The target was an SCP domain-containing protein from Sporocytophaga, possibly a single domain of it.

Target sequence: MAMANTAKDIGYLSQVEKDVFLSLNLARLYPAKFADLEVEHYTPPAKYGDYLKNSPYVKSLLKELRKMEPLSPVFADEEMYKEALCLVKEQAKSGKMGHERKRCQLTYKGECCSYGMDTGRDIVMQLLIDEKIKSLGHRKICLGNLTKLGTAIGSHPKTGTCAVLDFH

Starting minibinder sequence: MTREELREKEELLREARAELLAMAQEGPSSDEEEEEYFHLKIAVHLLEAEIAAARRANGLSDDRLRGR

Computed backbone of the complex, before any changes:
């Protein structure tokens, strides 16, 4: 538990941004336990209805987490935060989605964008479940070997909330 | 939601629908484009729900003013 909360004292992060680190690190450090305690009975926000009902993506996540070895936690990286924040601010104005930037630098090694989720837990669950994304690209980055992370969260005119996770 | 905020959301919905149609016509050709296409469908759904709720709320407000 204490090993998972790596961003607790990072002054430039909001509490929701810190909670992303905590939730992701629980999955990384304690994957089988995270599967049993967080994923198995996860209820998405009501506005999404029952979009995860009988989801093969939830089932594949449970299987993966129960079989994998623990990973190193991710740690806050301020440069990755600045890159993520830049995209969040750009999309807050444009309402666009995706990874394209007009004015922001791109030095991250992996990037995940979450939309419409308002808590650190729900953001991480969206990315790990990766519903309907056949490549599982977000899941692979989140459970991969990159351990420096910047997380920025802001408003989004089309989805309410955008969270950008830049890994290095 | 104010009437101006509602009009802004309606314009965002119109924009999102046009973008979704364009991507459907071209066909997403990469994992990143499939990801964007999926989230765009979600955005349209969320905007539609938000606008419908706001119209009901504004309609009740308008009905009350007209009833005076």
């Amino acid at each position: 538990m204490a090993m998972a909360n790596t961003a607790k004292d990072i002054g430039y992060l909001s509490q929701v941004e810190k909670d992303v680190f905590l939730s992701l690190n629980l999955a990384r450090l304690y994957p089988a336990k995270f599967a049993d305690l967080e994923v198995e009975h996860y209820t998405p926000p009501a506005k999404y209805g029952d979009y995860l009902k009988n989801s093969p993506y939830v089932k594949s996540l449970l299987k993966e987490l129960r079989k994998m070895e623990p990973l190193s936690p991710v740690f806050a990286d301020e440069e990755m935060y600045k890159e993520a924040l830049c995209l969040v601010k750009e999309q807050a104005k444009s309402g666009k989605m995706g990874h394209e930037r007009k004015r922001c630098q791109l030095t991250y090694k992996g990037e995940c964008c979450s939309y419409g989720m308002d808590t650190g837990r729900d953001i991480v669950m969206q990315l790990l479940i990766d519903e309907k994304i056949k490549s599982l690209g977000h899941r692979k980055i989140c459970l991969g070997n990159l351990t420096k992370l910047g997380t920025a969260i802001g408003s989004h005119p089309k989805t309410g909330t955008c969270a950008v996770l830049d890994f290095h | 939601m104010t009437r101006e905020e509602l009009r802004e959301k309606e314009e965002l919905l119109r924009e999102a629908r046009a973008e979704l149609l364009a991507m459907a016509q071209e066909g997403p050709s990469s994992d990143e484009e499939e990801e964007e296409y999926f989230h765009l469908k979600i955005a349209v759904h969320l905007l539609e729900a938000e606008i419908a709720a706001a119209r009901r709320a504004n309609g009740l407000s308008d009905d009350r003013l007209r009833g005076r």

All structures and binding outcomes described here were computed predictions rather than measurements.

The first variant was L40M/H45N, in the binder's second helix, where Leu40 rested on the target's Met97 and His45 grazed its Lys47. The predicted outcome for engagement of the target was a loss. The variant had no reliable placement on the target, so neither edit could be singled out, and the starting design remained the reference.

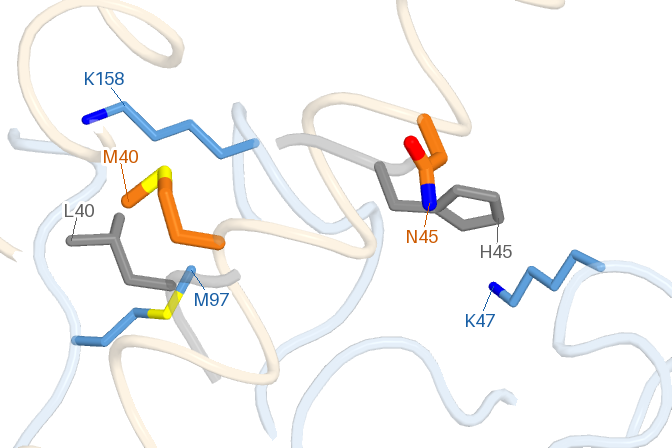
L40M/H45N, with old side chains in gray, new ones in orange, and the target's Lys47, Met97 and Lys158 in blue. In every panel, a dashed line is a polar contact in that particular model; the discussion ignores those that don't recur across predictions.

L12F/L20Y put aromatic rings on the first helix. Leu12 lay against Pro157 and Lys158 in a target loop, while Leu20 had no lasting contact. For binding to the target, the pair was predicted to be beneficial, and it became the reference. Phe12 kept the same partners and Tyr20 stayed off the interface. The binder's Lys9 lost its hydrogen bond to the target's Pro157 backbone, and some second-helix packing fell away. A broad ring may cover the proline and the lysine's hydrocarbon stem better than leucine does, though this variant did not separate the edits.

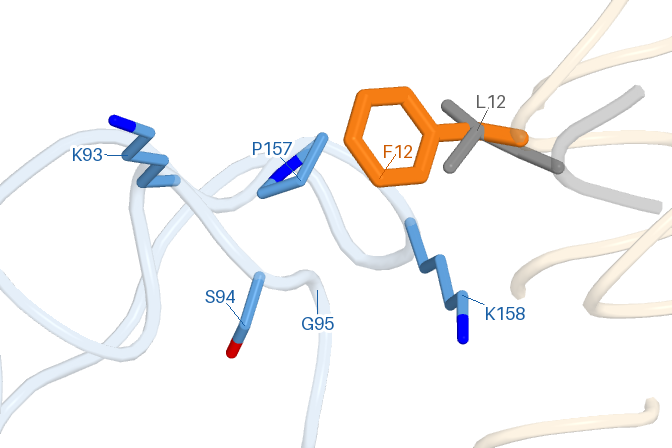
L12F beside the target's Ser94, Gly95, Pro157 and Lys158.

D31P changed a second-helix aspartate that touched the target's Ile133 and hydrogen-bonded to both the backbone and side chain of its Ser135. The binder bearing D31P was predicted to underperform the reference. Pro31 only leaned on Ser135. New contacts formed elsewhere, including the restored Lys9 hydrogen bond, but apparently did not make up for removing the carboxylate's polar hold on this loop.

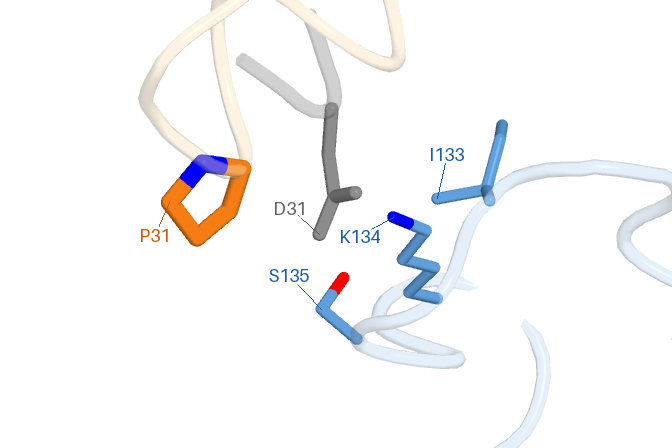
D31P beside the target's Ile133, Lys134 and Ser135.

H39Y/I42R enlarged neighboring residues on the second helix. His39 sat against the target's Met97 and Tyr115, and Ile42 against its Tyr48. These edits were predicted to hurt binding, and no trustworthy complex emerged. Extra bulk or a new charge may have suited this largely nonpolar patch poorly, but either edit could have been responsible.

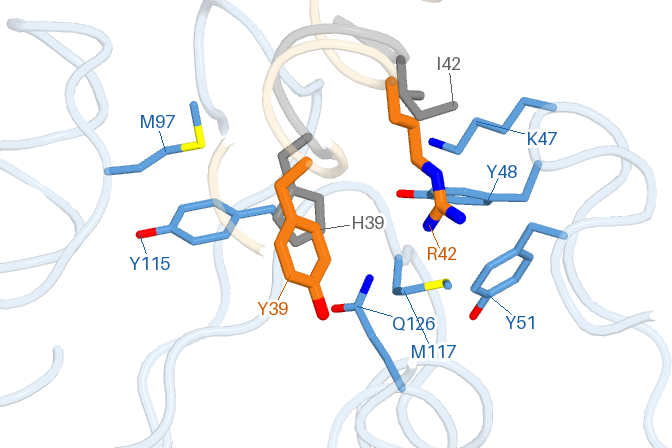
H39Y/I42R overlaid on the reference pose, near the target's Tyr48, Met97 and Tyr115.

D31L offered a hydrophobic replacement for the aspartate that hydrogen-bonded to the target's Ser135. With this edit, predicted affinity fell far below the reference, and the binder found no convincing position. Leucine is close to aspartate in shape but cannot accept hydrogen bonds. Taken with the proline result, this suggested that position 31 needed a polar side chain.

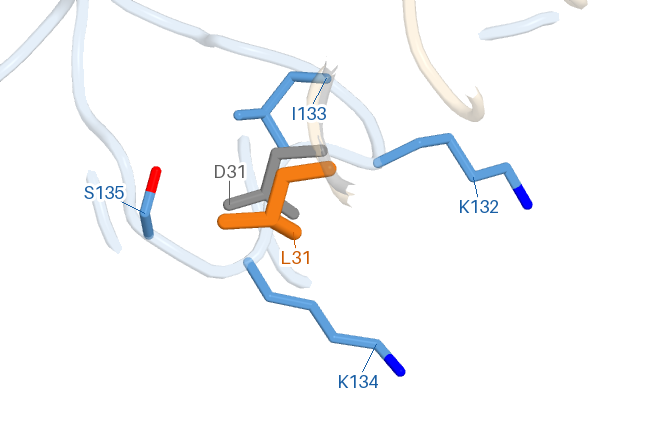
D31L overlaid on the reference pose, beside the target's loop from Lys132 to Ser135.

E19L/I42V edited both helices. Glu19 formed a salt bridge with the target's Lys158, and Ile42 contacted its Tyr48. Bearing these substitutions, the binder was expected to bind less strongly. Its placement became uncertain. Losing a charge partner for the lysine and shortening the side chain facing the tyrosine were both plausible causes.

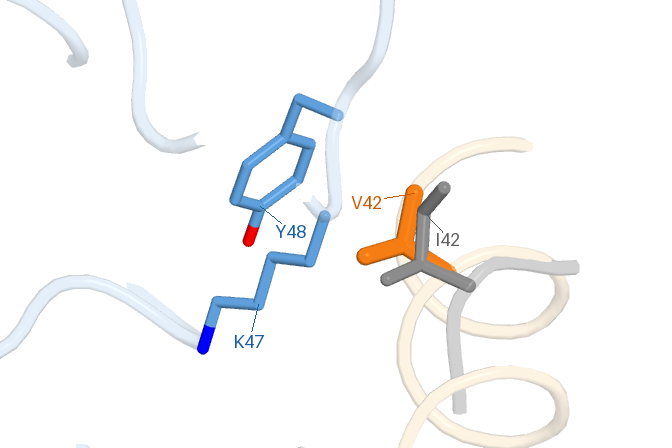
I42V overlaid on the reference pose, near the target's Lys47 and Tyr48.

F12Y/F38L altered the phenylalanine on the target's Pro157 and Lys158, along with a second-helix phenylalanine then lying against its Tyr48 and Tyr51. The predicted outcome for engagement was a large loss. There was no dependable model in which to read new contacts. The added hydroxyl at 12 may have been hard to accommodate, or the branched leucine at 38 may have fitted badly.

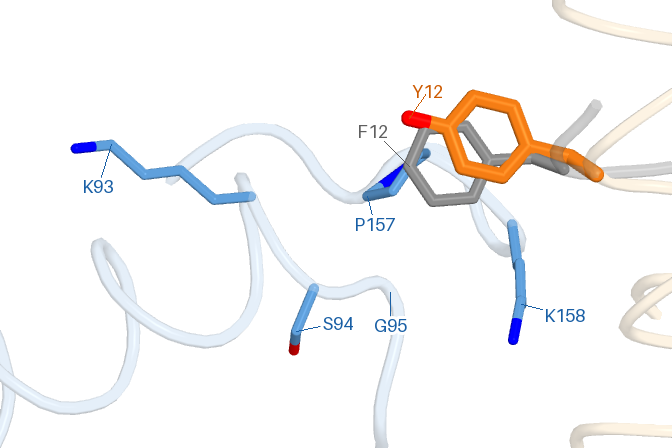
F12Y near the target's Ser94, Gly95, Pro157 and Lys158.

F12L returned the residue on the target's Pro157 and Lys158 to its original identity while leaving the binder's Tyr20 in place. For binding, this was predicted to be detrimental, and the complex was no longer well defined. Tyr20 alone therefore did not sustain the earlier gain, which supported a role for the phenylalanine ring itself. The reference still carried only L12F/L20Y.

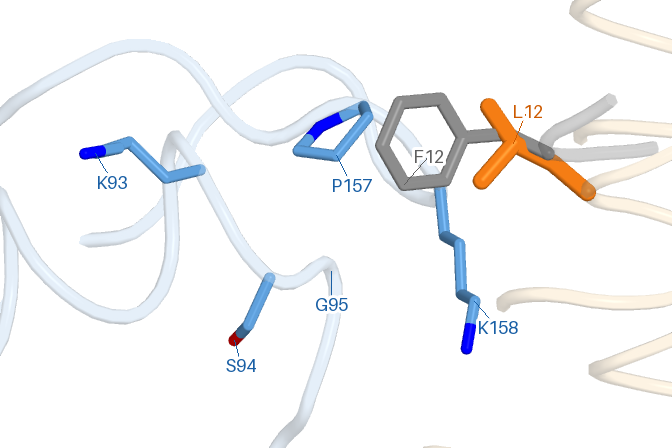
F12L near the target's Ser94, Gly95, Pro157 and Lys158.

A16D/E36R added an acid to the first helix and reversed a charge on the second. Ala16 touched the target's Lys158, and Glu36 only brushed its Met97. The binder bearing both was predicted to outperform the reference by a wide margin, and replaced it. Asp16 lay against Lys158 and formed a salt bridge with it, while the binder's Glu15 and Glu19 gave up theirs. Arg36 remained marginal. The binder's Lys9 and Glu34 gained hydrogen bonds to the target backbone at Pro157 and Lys134, respectively, and Leu40 left Met97. A short acid positioned right against the lysine was an attractive explanation, although neither edit was tested alone.

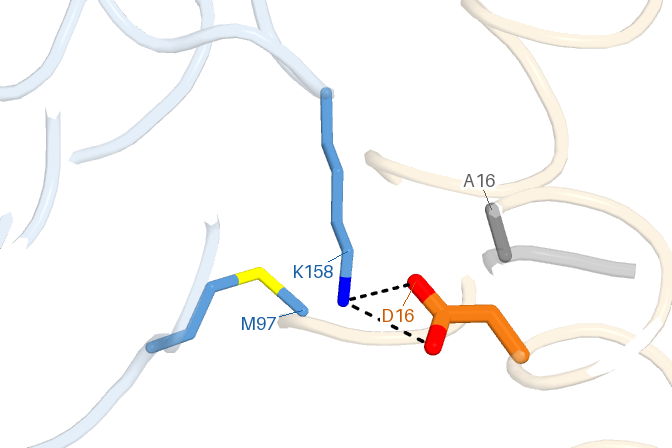
A16D with the target's Met97 and Lys158.

D16W/I42N replaced the aspartate paired with the target's Lys158 and the isoleucine now touching its Tyr48 and Thr159. This combination was predicted to hurt binding badly. The binder adopted a different pose, in which neither Trp16 nor Asn42 held a persistent contact. Removing a salt bridge and a hydrophobic contact together probably undermined the original arrangement, with the share of each unknown.

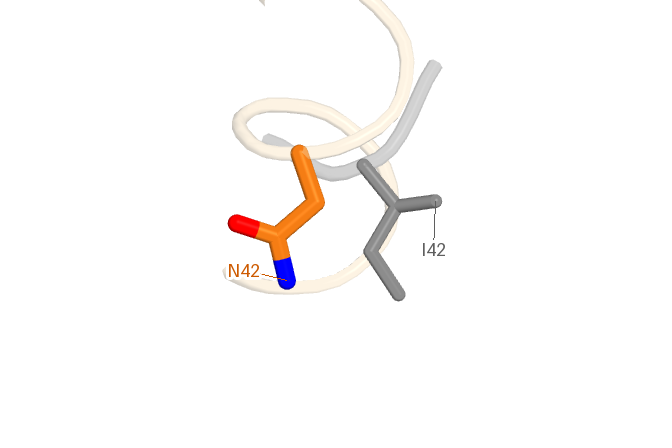
I42N with the reference binder overlaid on the new pose, and no target residue near enough to be drawn.

L46F enlarged a second-helix leucine nestled among the target's Lys47, Tyr48 and Thr159. Predicted affinity decreased relative to the reference. Phe46 kept Thr159 but traded its other partners for the target's Lys158 and Gly160, while the binder's Ile42 and His45 picked up packing on Tyr115 and Lys47. The ring seemed unable to occupy the leucine's place against the target helix.

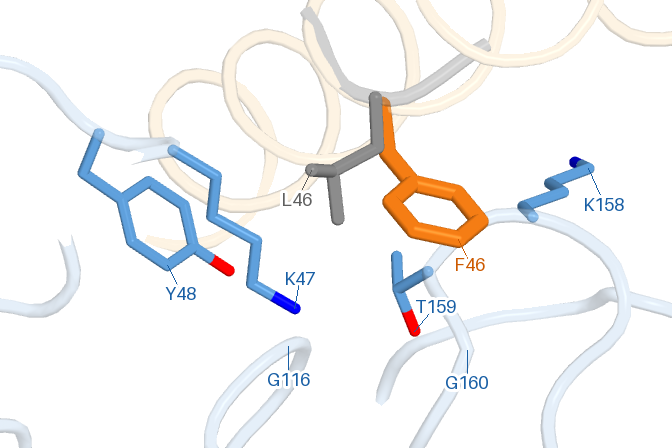
L46F among the target's Lys47, Tyr48, Lys158, Thr159 and Gly160.

K9Y/E35Q removed a charge from each helix. Lys9 hydrogen-bonded to the target's Pro157 backbone, while Glu35 hydrogen-bonded to its His99 and His138 and also contacted Ile133. Bearing these substitutions, the binder was predicted to bind much less strongly. No credible docking resulted. An amide may be a poorer partner for the histidines than a carboxylate, but the loss of the lysine could also have contributed.

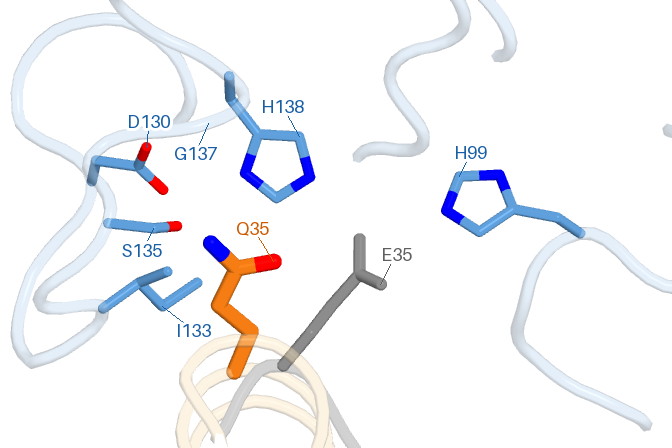
E35Q overlaid on the reference pose, near the target's His99, Ile133, Ser135 and His138.

E34Q/L47V made conservative changes to the second helix. Glu34 lay along the target's Lys134 and hydrogen-bonded to its backbone, and Leu47 rested on its Lys158. The computed outcome for engagement was a large loss, again without a reliable pose. Neutralizing an acid beside one lysine or withdrawing hydrophobic cover from the other might each have been costly.

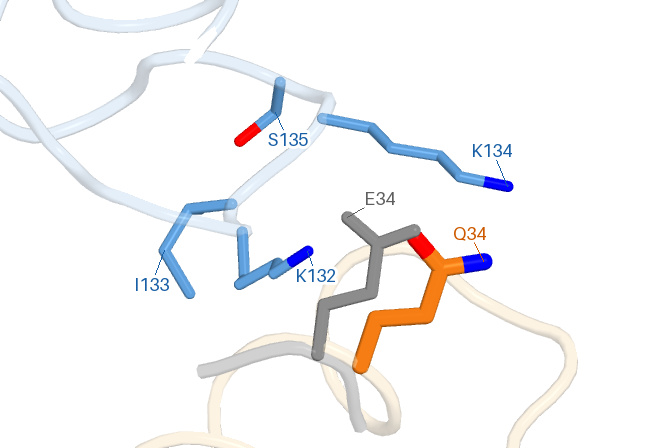
E34Q beside the target's loop from Lys132 to Ser135.

F38M exchanged a ring for a flexible chain. In this reference, Phe38 contacted the target's Tyr51 and Gln126. For binding, the edit was predicted to be beneficial, and it was carried into the reference. Met38 settled against the target's Lys132 and Ile133, and the binder's Ile42 gained contact with Tyr115. Phe38 had shifted partners from one reference to the next, hinting at an imperfect fit. Unbranched methionine may follow this loop more easily than either phenylalanine or the leucine tried earlier with F12Y.

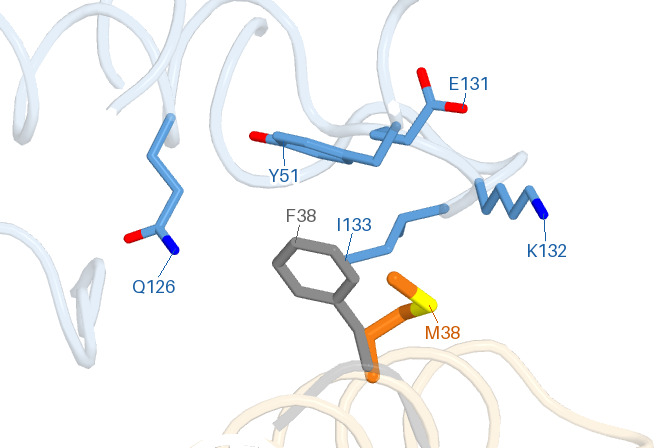
F38M with the target's Tyr51, Gln126, Lys132 and Ile133.

L46F/D62P revisited the leucine on the target's Lys47, Tyr48 and Thr159, and changed a binder loop aspartate that had no regular contact. The binder bearing them was predicted to underperform the reference. Phe46 again turned toward the target's Lys158, Thr159 and Gly160, and Pro62 stayed clear. The binder's Ile42 gained Thr159, but Arg36 lost a hydrogen bond that it made in this reference to the target's Met97 backbone. The resemblance to L46F alone pointed to the ring as the likely cause.

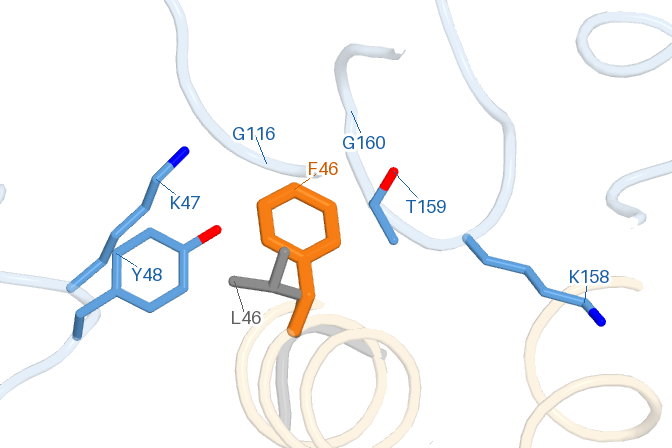
L46F among the target's Lys47, Tyr48, Lys158, Thr159 and Gly160.

Q25K added a positive charge at a first-helix glutamine with no sustained target contact. It was predicted to leave binding about the same, and was not kept. Lys25 also stayed away from the target, which probably explained the indifference.

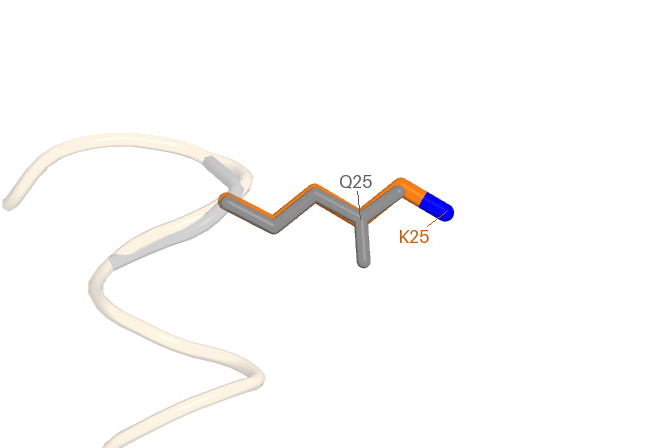
Q25K, with no target residue near enough to be drawn.

The best design overall carried L12F/A16D/L20Y/E36R/F38M. It was predicted to bind far better than the start, with a confidently modelled interface.

Final sequence: MTREELREKEEFLREDRAEYLAMAQEGPSSDEEEERYMHLKIAVHLLEAEIAAARRANGLSDDRLRGR

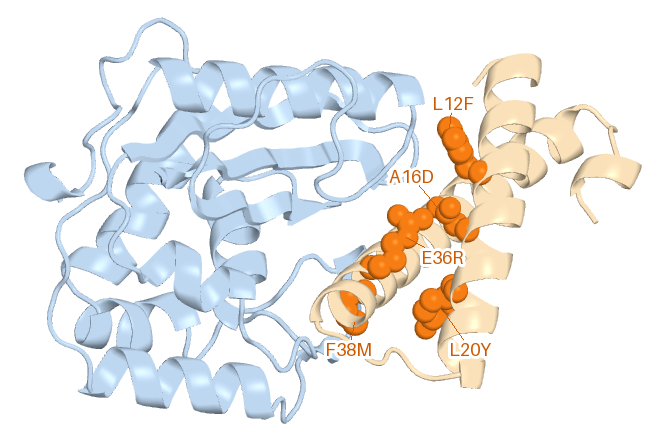
The final complex, with the target in pale blue, the binder in pale orange, and side chains that differ from the start as orange spheres.

The predictions favored a binder that surrounded the target's Pro157 and Lys158, with phenylalanine at 12 over both, aspartate at 16 paired with the lysine, Leu47 against it, and Lys9 bonded to the proline's backbone. At the target's loop from Lys132 to Ser135 and its nearby histidines, they favored acids beside a flexible hydrophobic residue: the binder's Asp31 at Ser135, Glu34 at Lys134, Glu35 at His99 and His138, and Met38 on Lys132 and Ile133. Along the target's Lys47, Tyr48, Met97 and Tyr115, they favored the binder's moderately sized His39, Ile42 and Leu46.

Single edits gave the firmest support, which was for Phe12, Asp31, Met38 and Leu46, while the other preferences rested on paired edits and modelled contacts. The predictions argued against leucine at 12, nonpolar residues at 31 and phenylalanine at 46. More tentatively, they argued against removing the acids at 16, 34 and 35, or making position 42 shorter or more polar.